Engineer: The target is nitrate reductase from Alphaproteobacteria, possibly just one domain of it: MANPAASVSPFFRKADQAAVRRLKQQTSERFRLSEDVIIMVTELACTIPGCPPVETVFAFWPEDGQRRQFKIFKPAAEVDEADLPPWWMKDALIVPDWIDCECC

The starting binder is an antibody Fv: VH: QVQLVQSGGGLVQPGGSLRVSCAASGFSLSNTIMDWVRQAPGKGFEWVGRSIKWGSISTTEYAASVRGRFTISRHTSEDLLYLELNTVKTEDTAVYFCARWKNGYSDSSYFVFFIDIWGQGTMVTVSS VL: DIQMTQSPSSVSASVGDRVIITCRASQGIRKDLAWYQQKPGRAPRLLIYDASNLQSGVPSRFSGRGSGTEFTLTINSLQPEDFATYYCQQDYSSPSTFGGGTKVEIK

This is the structural model for those sequences.
């Protein structure tokens, strides 16, 4: 009844909370966000062959109302400040609200 | 030694096409931000476009002057970046440079990005 | 698009002189500005990034200042090898744009 097919679906998991706090602060500074902007940092576990086993997902919704999202292909504790995109890439991060977060 | 080595280019008639290539040596293009920038003879620089491969981010941007006519692409396993110039005009005559973005630490205690390496340049001449 | 205006367009100076080059942005770009040196027939060389940070291997006679809309590159004691054209570039927003250049000539 339980089968391997269920294990191939990606799922969110709880990341190291010290890393999450650090990454939220660094993301806010990098993209020059006001303190009112909520930043989500979470891990996506993935078993799809060819994908990293854990990816860190960043999402935030600035005052322009357009959600931004990106992934770094490491666990949150391994993501460092150099992995974050530059400020001028900010509009390349815009995603439609309907897009589900998938592996890779 | 880290460098960008360019090839291709040459003479092309208006309306024609050609390709400029940029090879990464000493590093991989798999997670990089790369620009194409051109310089007309005796003139300053004009940004042409950008290829972004950074984590999940994979996108290409073009200057309005070339959008719809030029295409930036990569051959990732060979660490090659391409600029395809199509439907060329005489005003596309220039030396074309590829350039790599790098991050570094600023005096302000923030990570910043800047272009650290340029290719040697490839001349493209559009003439009848 | 953010326009970058450079001045002067050229300057003649003697070895040992102090040369100041100005770059103005059409809107605020914080410190997101780089300076390049280009000699004829060659690719540009990065001198300064983030307005004031000296790139590795660049002589300390080069310095950059500024924030917002006005920036300067200073060469404190001009050397013969500094005969070149200098360009600023903003990387605050896309498209990235360059100043028109300043040609530094040795008298």

How does it sit on the target?

Analyst: Every structure and binding effect discussed here is computed, not measured. Numbering is sequential along each chain; binder residues carry VH or VL, and unprefixed residues are the target's.

The Fv gathers around target P85, P86, W88 and M89. VH I33, VH R50, VH W101 and VL D91 pack against W88, VH I52 against M89, and VH F113 against both prolines. In CDR-H2, VH W54 and VH S56 hydrogen-bond to the backbones of D83 and K71, respectively. CDR-H3 reaches E81 and A82, while VL D32 forms a salt bridge with R32.

Engineer: What does VH F111W + VL D91E do?

Analyst: It comes out about level with the start, which remains the current lead. The larger ring in CDR-H3 covers the same E81 and A82 as phenylalanine. In CDR-L3, VL E91 trades packing on W88 for a backbone hydrogen bond to it.

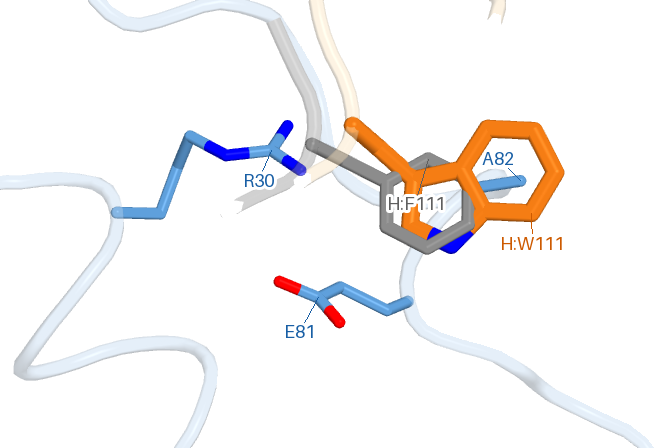
VH F111W beside target R30, E81 and A82, with the old side chain gray, the new one orange and target residues blue. Dashes in these pictures mark polar contacts in a single prediction; a bond that most other predictions lack is treated as absent in the text.

Engineer: And VH I57V, in CDR-H2?

Analyst: That design comes out ahead in the prediction and becomes the current lead. Isoleucine touches F70, P85, M89 and L93, whereas valine, one carbon smaller, keeps only M89. It may fit this hydrophobic patch more easily, but the contacts alone don't explain the gain.

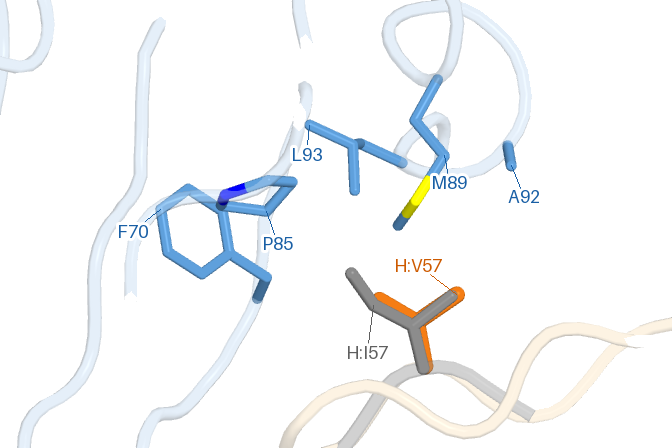
VH I57V with target F70, P85, M89, A92 and L93.

Engineer: With that valine carried forward, what about VH S56E?

Analyst: It is far inferior by the score. Serine hydrogen-bonds to the backbone of K71. Glutamate still lies against K71 and F73 and gains a salt bridge with K71, but the backbone bonds disappear. An exposed charge pair is probably a poor substitute for bonds that hold two main chains together.

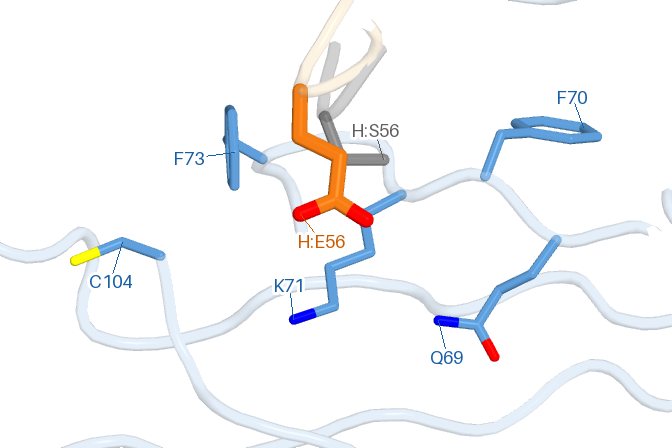
VH S56E near target F70, K71 and F73.

Engineer: How does VH I33L + VL D91N fare?

Analyst: The prediction hardly moves, so neither mutation is kept. In CDR-H1, leucine retains P86 and M89 but loses W88, while VL N91 makes a backbone hydrogen bond to W88, which the aspartate only grazes. Elsewhere VH Y105 picks up E81 and VH N103 stops packing on A82. The gains and losses may cancel.

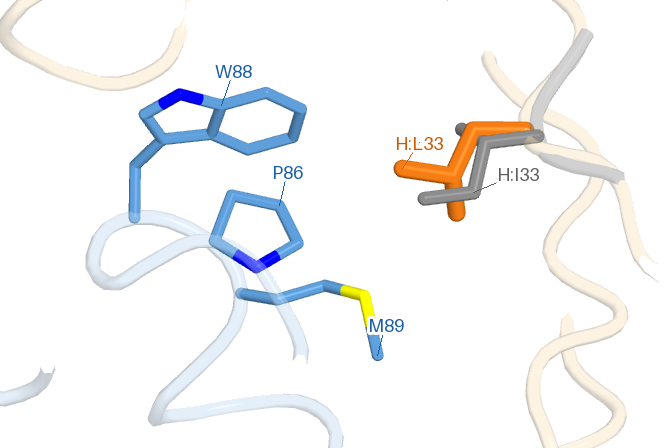
VH I33L with target P86, W88 and M89.

Engineer: What happens with VH R50G?

Analyst: It falls far behind in the prediction. This CDR-H2 arginine lies against W88, and glycine makes no lasting target contact. Arginine's long chain and flat, charged tip suit an aromatic ring, so the loss probably reflects taking away one wall around that tryptophan.

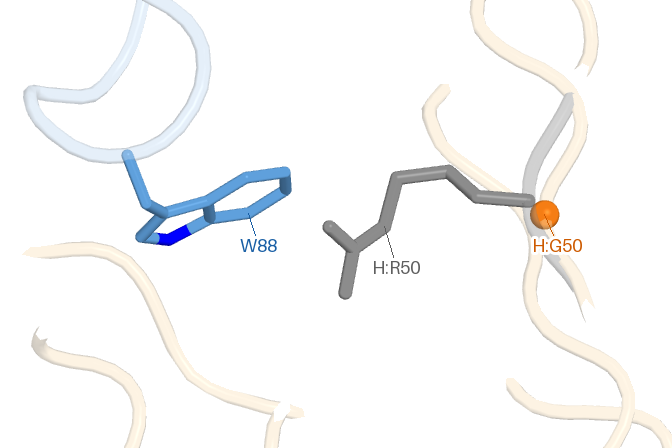
VH R50G beside target W88.

Engineer: And VH G55D, in the same loop?

Analyst: By the score, it is far inferior to the current lead. Glycine only brushes K71, I72 and F73; aspartate packs against the latter two and hydrogen-bonds to the F73 backbone. Those added contacts don't account for the drop, though partly burying a charge beside hydrophobic residues could.

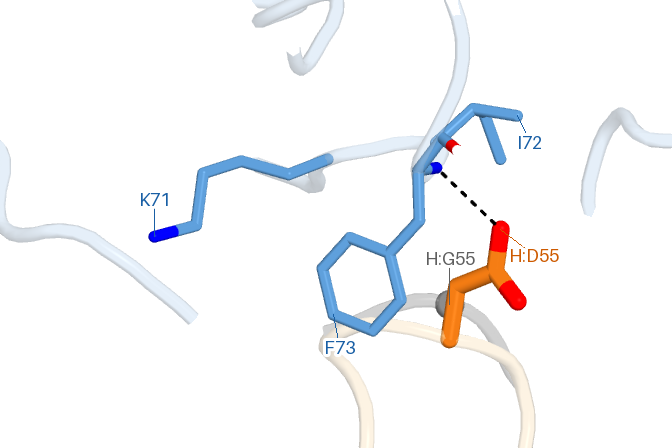
VH G55D with target K71, I72 and F73.

Engineer: What comes of VH S56W + VH W101V?

Analyst: The pair comes out far behind, and the prediction cannot place the binder reliably. In the current lead, VH S56 bonds to the K71 backbone and VH W101 packs on W88. Both contacts may be disrupted, but neither mutation can be singled out.

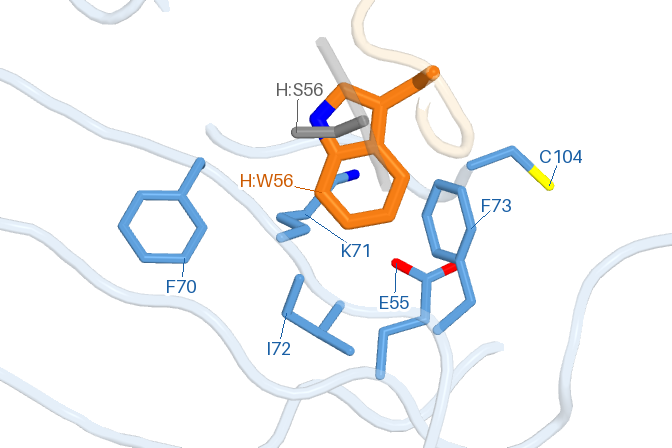
VH S56W laid onto the earlier design's pose, near target F70, K71, I72 and F73.

Engineer: How about VH I52S + VH S56I + VH F113G?

Analyst: That design is inferior by the score, and it binds in a different modelled pose. VH S52 keeps M89 and adds a hydrogen bond to W88. However, VH I56 leaves K71 and F73 and merely skims I99, and VH G113 loses the packing on both prolines. Giving up two footholds together may be what lets the binder shift.

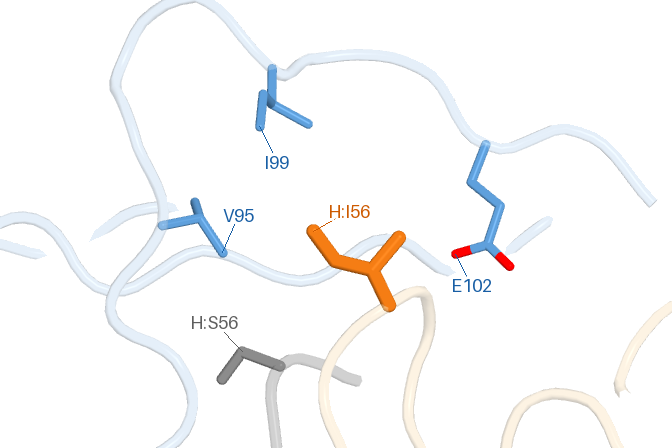
VH S56I with the old binder laid onto the new pose, near target V95, I99 and E102.

Engineer: What about VH G55A + VH F113W?

Analyst: It is superior by the score, and both mutations join the current lead. Where glycine makes only glancing contact, VH A55 packs on F70 and P85 and forms a main-chain hydrogen bond with K71. VH W113 keeps P86 but not P85, and VH I33 loses M89. A small, neutral methyl group may seat the loop better, although its effect can't be separated from the tryptophan's.

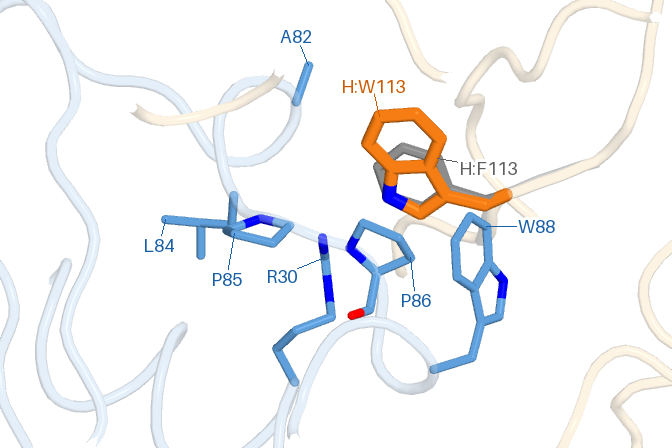
VH F113W among target L84, P85, P86 and W88.

Engineer: In CDR-L1, what does VL R30K do?

Analyst: It roughly ties with the current lead and is not adopted. Arginine rests against target R32, bringing two positive charges close together. Lysine keeps the packing without that close approach, which suggests the repulsion costs little.

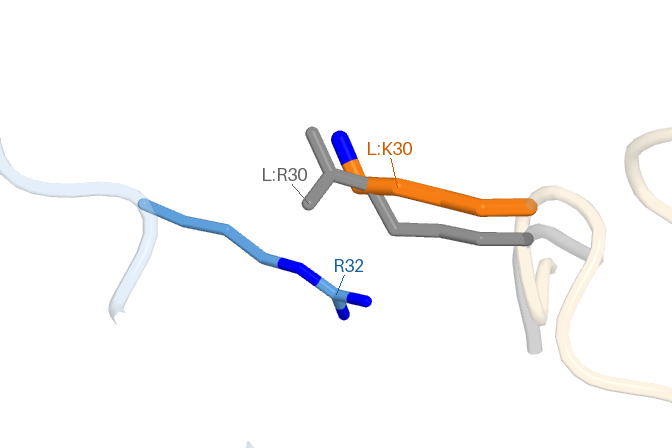
VL R30K beside target R32.

Engineer: And VH I33Q + VH R50W + VL Y92F?

Analyst: The prediction puts it far behind. VH Q33 hydrogen-bonds to W88 but loses P86, and VH W50 packs on W88 as arginine does. VL F92 moves its packing from W87 to R32, with backbone bonds to both. Meanwhile VH A55 loses F70, P85 and its K71 bond, so remodelling the surroundings of W88 may displace CDR-H2.

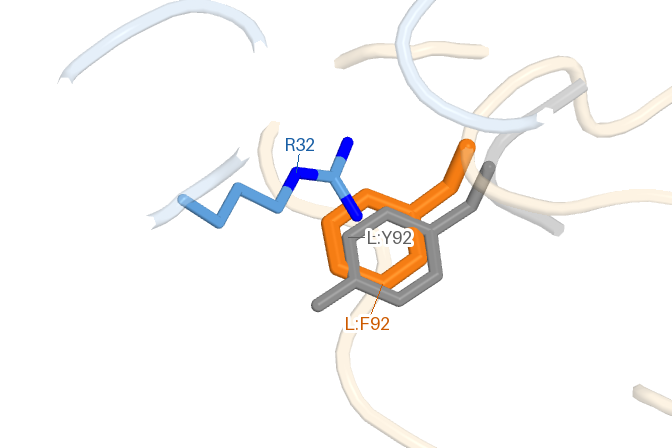
VL Y92F near target R32, with the old binder laid onto the new pose.

Engineer: How does VH W54Y + VH F111V + VL Y92D compare?

Analyst: This one comes out ahead in the prediction, and all three mutations enter the current lead. VH Y54 preserves the tryptophan's D83 backbone bond and its packing on D83 and P85. VH V111 touches target R30 as well as E81 and A82. VL D92 gives up packing on W87, keeps the backbone bond there and gains a salt bridge with R32. VH Y105 also reaches D80 and A82, while VH A55 loses P85. The new charge pair is a plausible contributor, but it isn't tested alone.

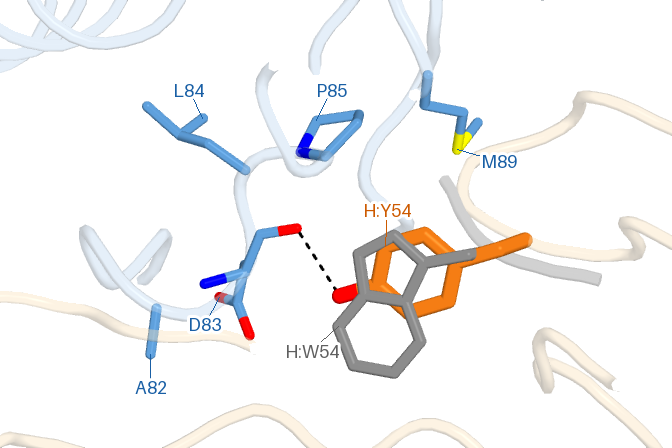
VH W54Y with target A82, D83, L84, P85 and M89.

Engineer: What is the result for VH S56W + VH W101F + VH V111W?

Analyst: The design is far inferior by the score. VH W56 spreads over K71, F73, E102 and C104 and hydrogen-bonds to E102, but lacks serine's bond to the K71 backbone. VH F101 still meets W88, and VH W111 adds backbone bonds to target R30 and E81, while VH Y105 loses D80 and A82. The missing K71 bond echoes VH S56E, making it a reasonable suspect.

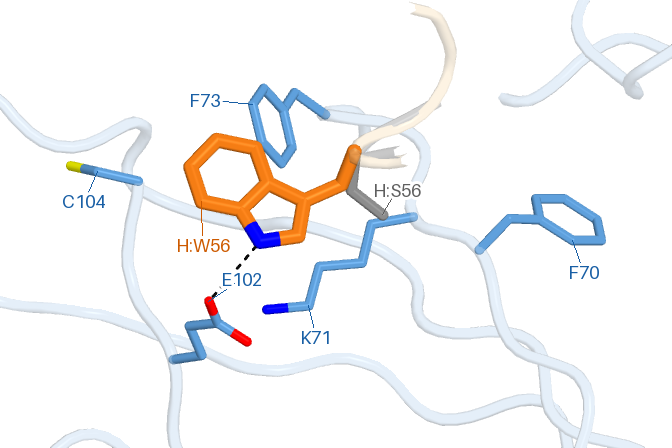
VH S56W with target F70, K71, F73, E102 and C104.

Engineer: And VH Y105H + VL D92S?

Analyst: The score is essentially unchanged, and the current lead stands. Histidine drops the tyrosine's contacts with D80 and A82, and serine loses the R32 salt bridge and W87 bond. Other residues may compensate: VL D32 and VL D91 now engage W87, and VH W113 reaches P85. The lost contacts therefore look dispensable, including that salt bridge.

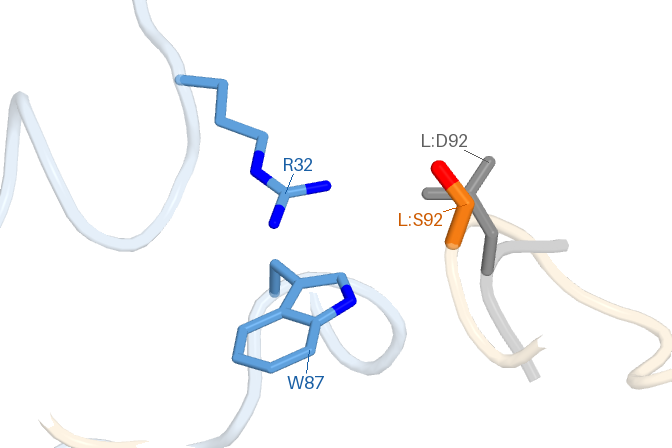
VL D92S beside target R32 and W87.

Engineer: What does VL D91I change?

Analyst: It comes out neither ahead nor behind, so aspartate stays. Isoleucine replaces a faint contact with a backbone hydrogen bond to W88. Glutamate and asparagine make such a bond too, in designs that also tie, so side-chain identity seems to matter little here.

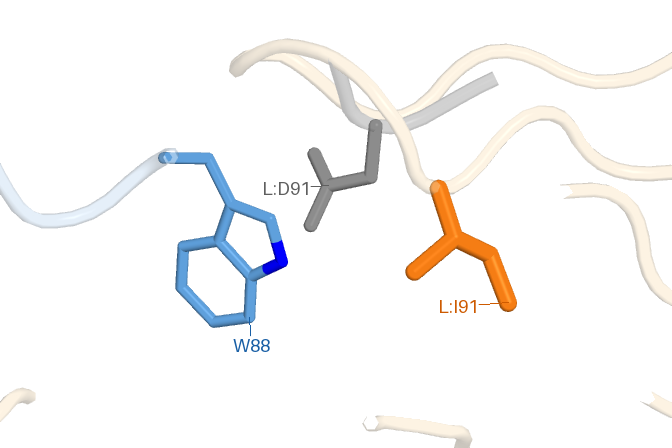
VL D91I beside target W88.

Engineer: Which design is best overall?

Analyst: The one carrying VH W54Y + VH G55A + VH I57V + VH F111V + VH F113W + VL Y92D. It comes out far ahead of the start, with a confidently predicted interface. Its sequence is: VH: QVQLVQSGGGLVQPGGSLRVSCAASGFSLSNTIMDWVRQAPGKGFEWVGRSIKYASVSTTEYAASVRGRFTISRHTSEDLLYLELNTVKTEDTAVYFCARWKNGYSDSSYVVWFIDIWGQGTMVTVSS VL: DIQMTQSPSSVSASVGDRVIITCRASQGIRKDLAWYQQKPGRAPRLLIYDASNLQSGVPSRFSGRGSGTEFTLTINSLQPEDFATYYCQQDDSSPSTFGGGTKVEIK

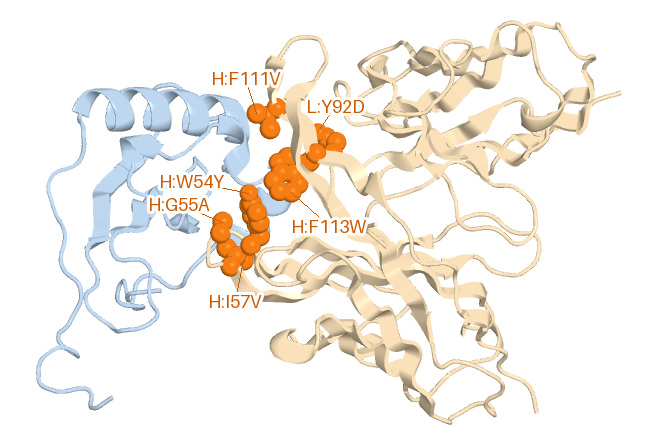
The whole final complex, with the target pale blue, the binder pale orange and side chains that differ from the start as orange spheres.

Engineer: So what does this target want from a binder?

Analyst: The predictions favor enclosing the stretch from P85 to M89 with hydrophobic and flat side chains: VH I33, VH R50 and VH W101 around W88, VH I52 and a compact VH V57 on M89, and an aromatic ring at VH 113 on P86. They also favor hydrogen bonds to the target's backbone, from an aromatic donor at VH 54 to D83 and from small residues, VH A55 and VH S56, to K71. Acidic VL residues suit target R32, though VL 30, VL 91 and VL 92 appear to tolerate some change.

They argue against stripping the side chain from VH 50, putting aspartate at VH 55, or replacing VH S56 with something larger. Extra contacts appear in several designs that fall far behind, so keeping W88 enclosed and CDR-H2 bonded to the K71 backbone seems to matter more to predicted binding than touching more of the target.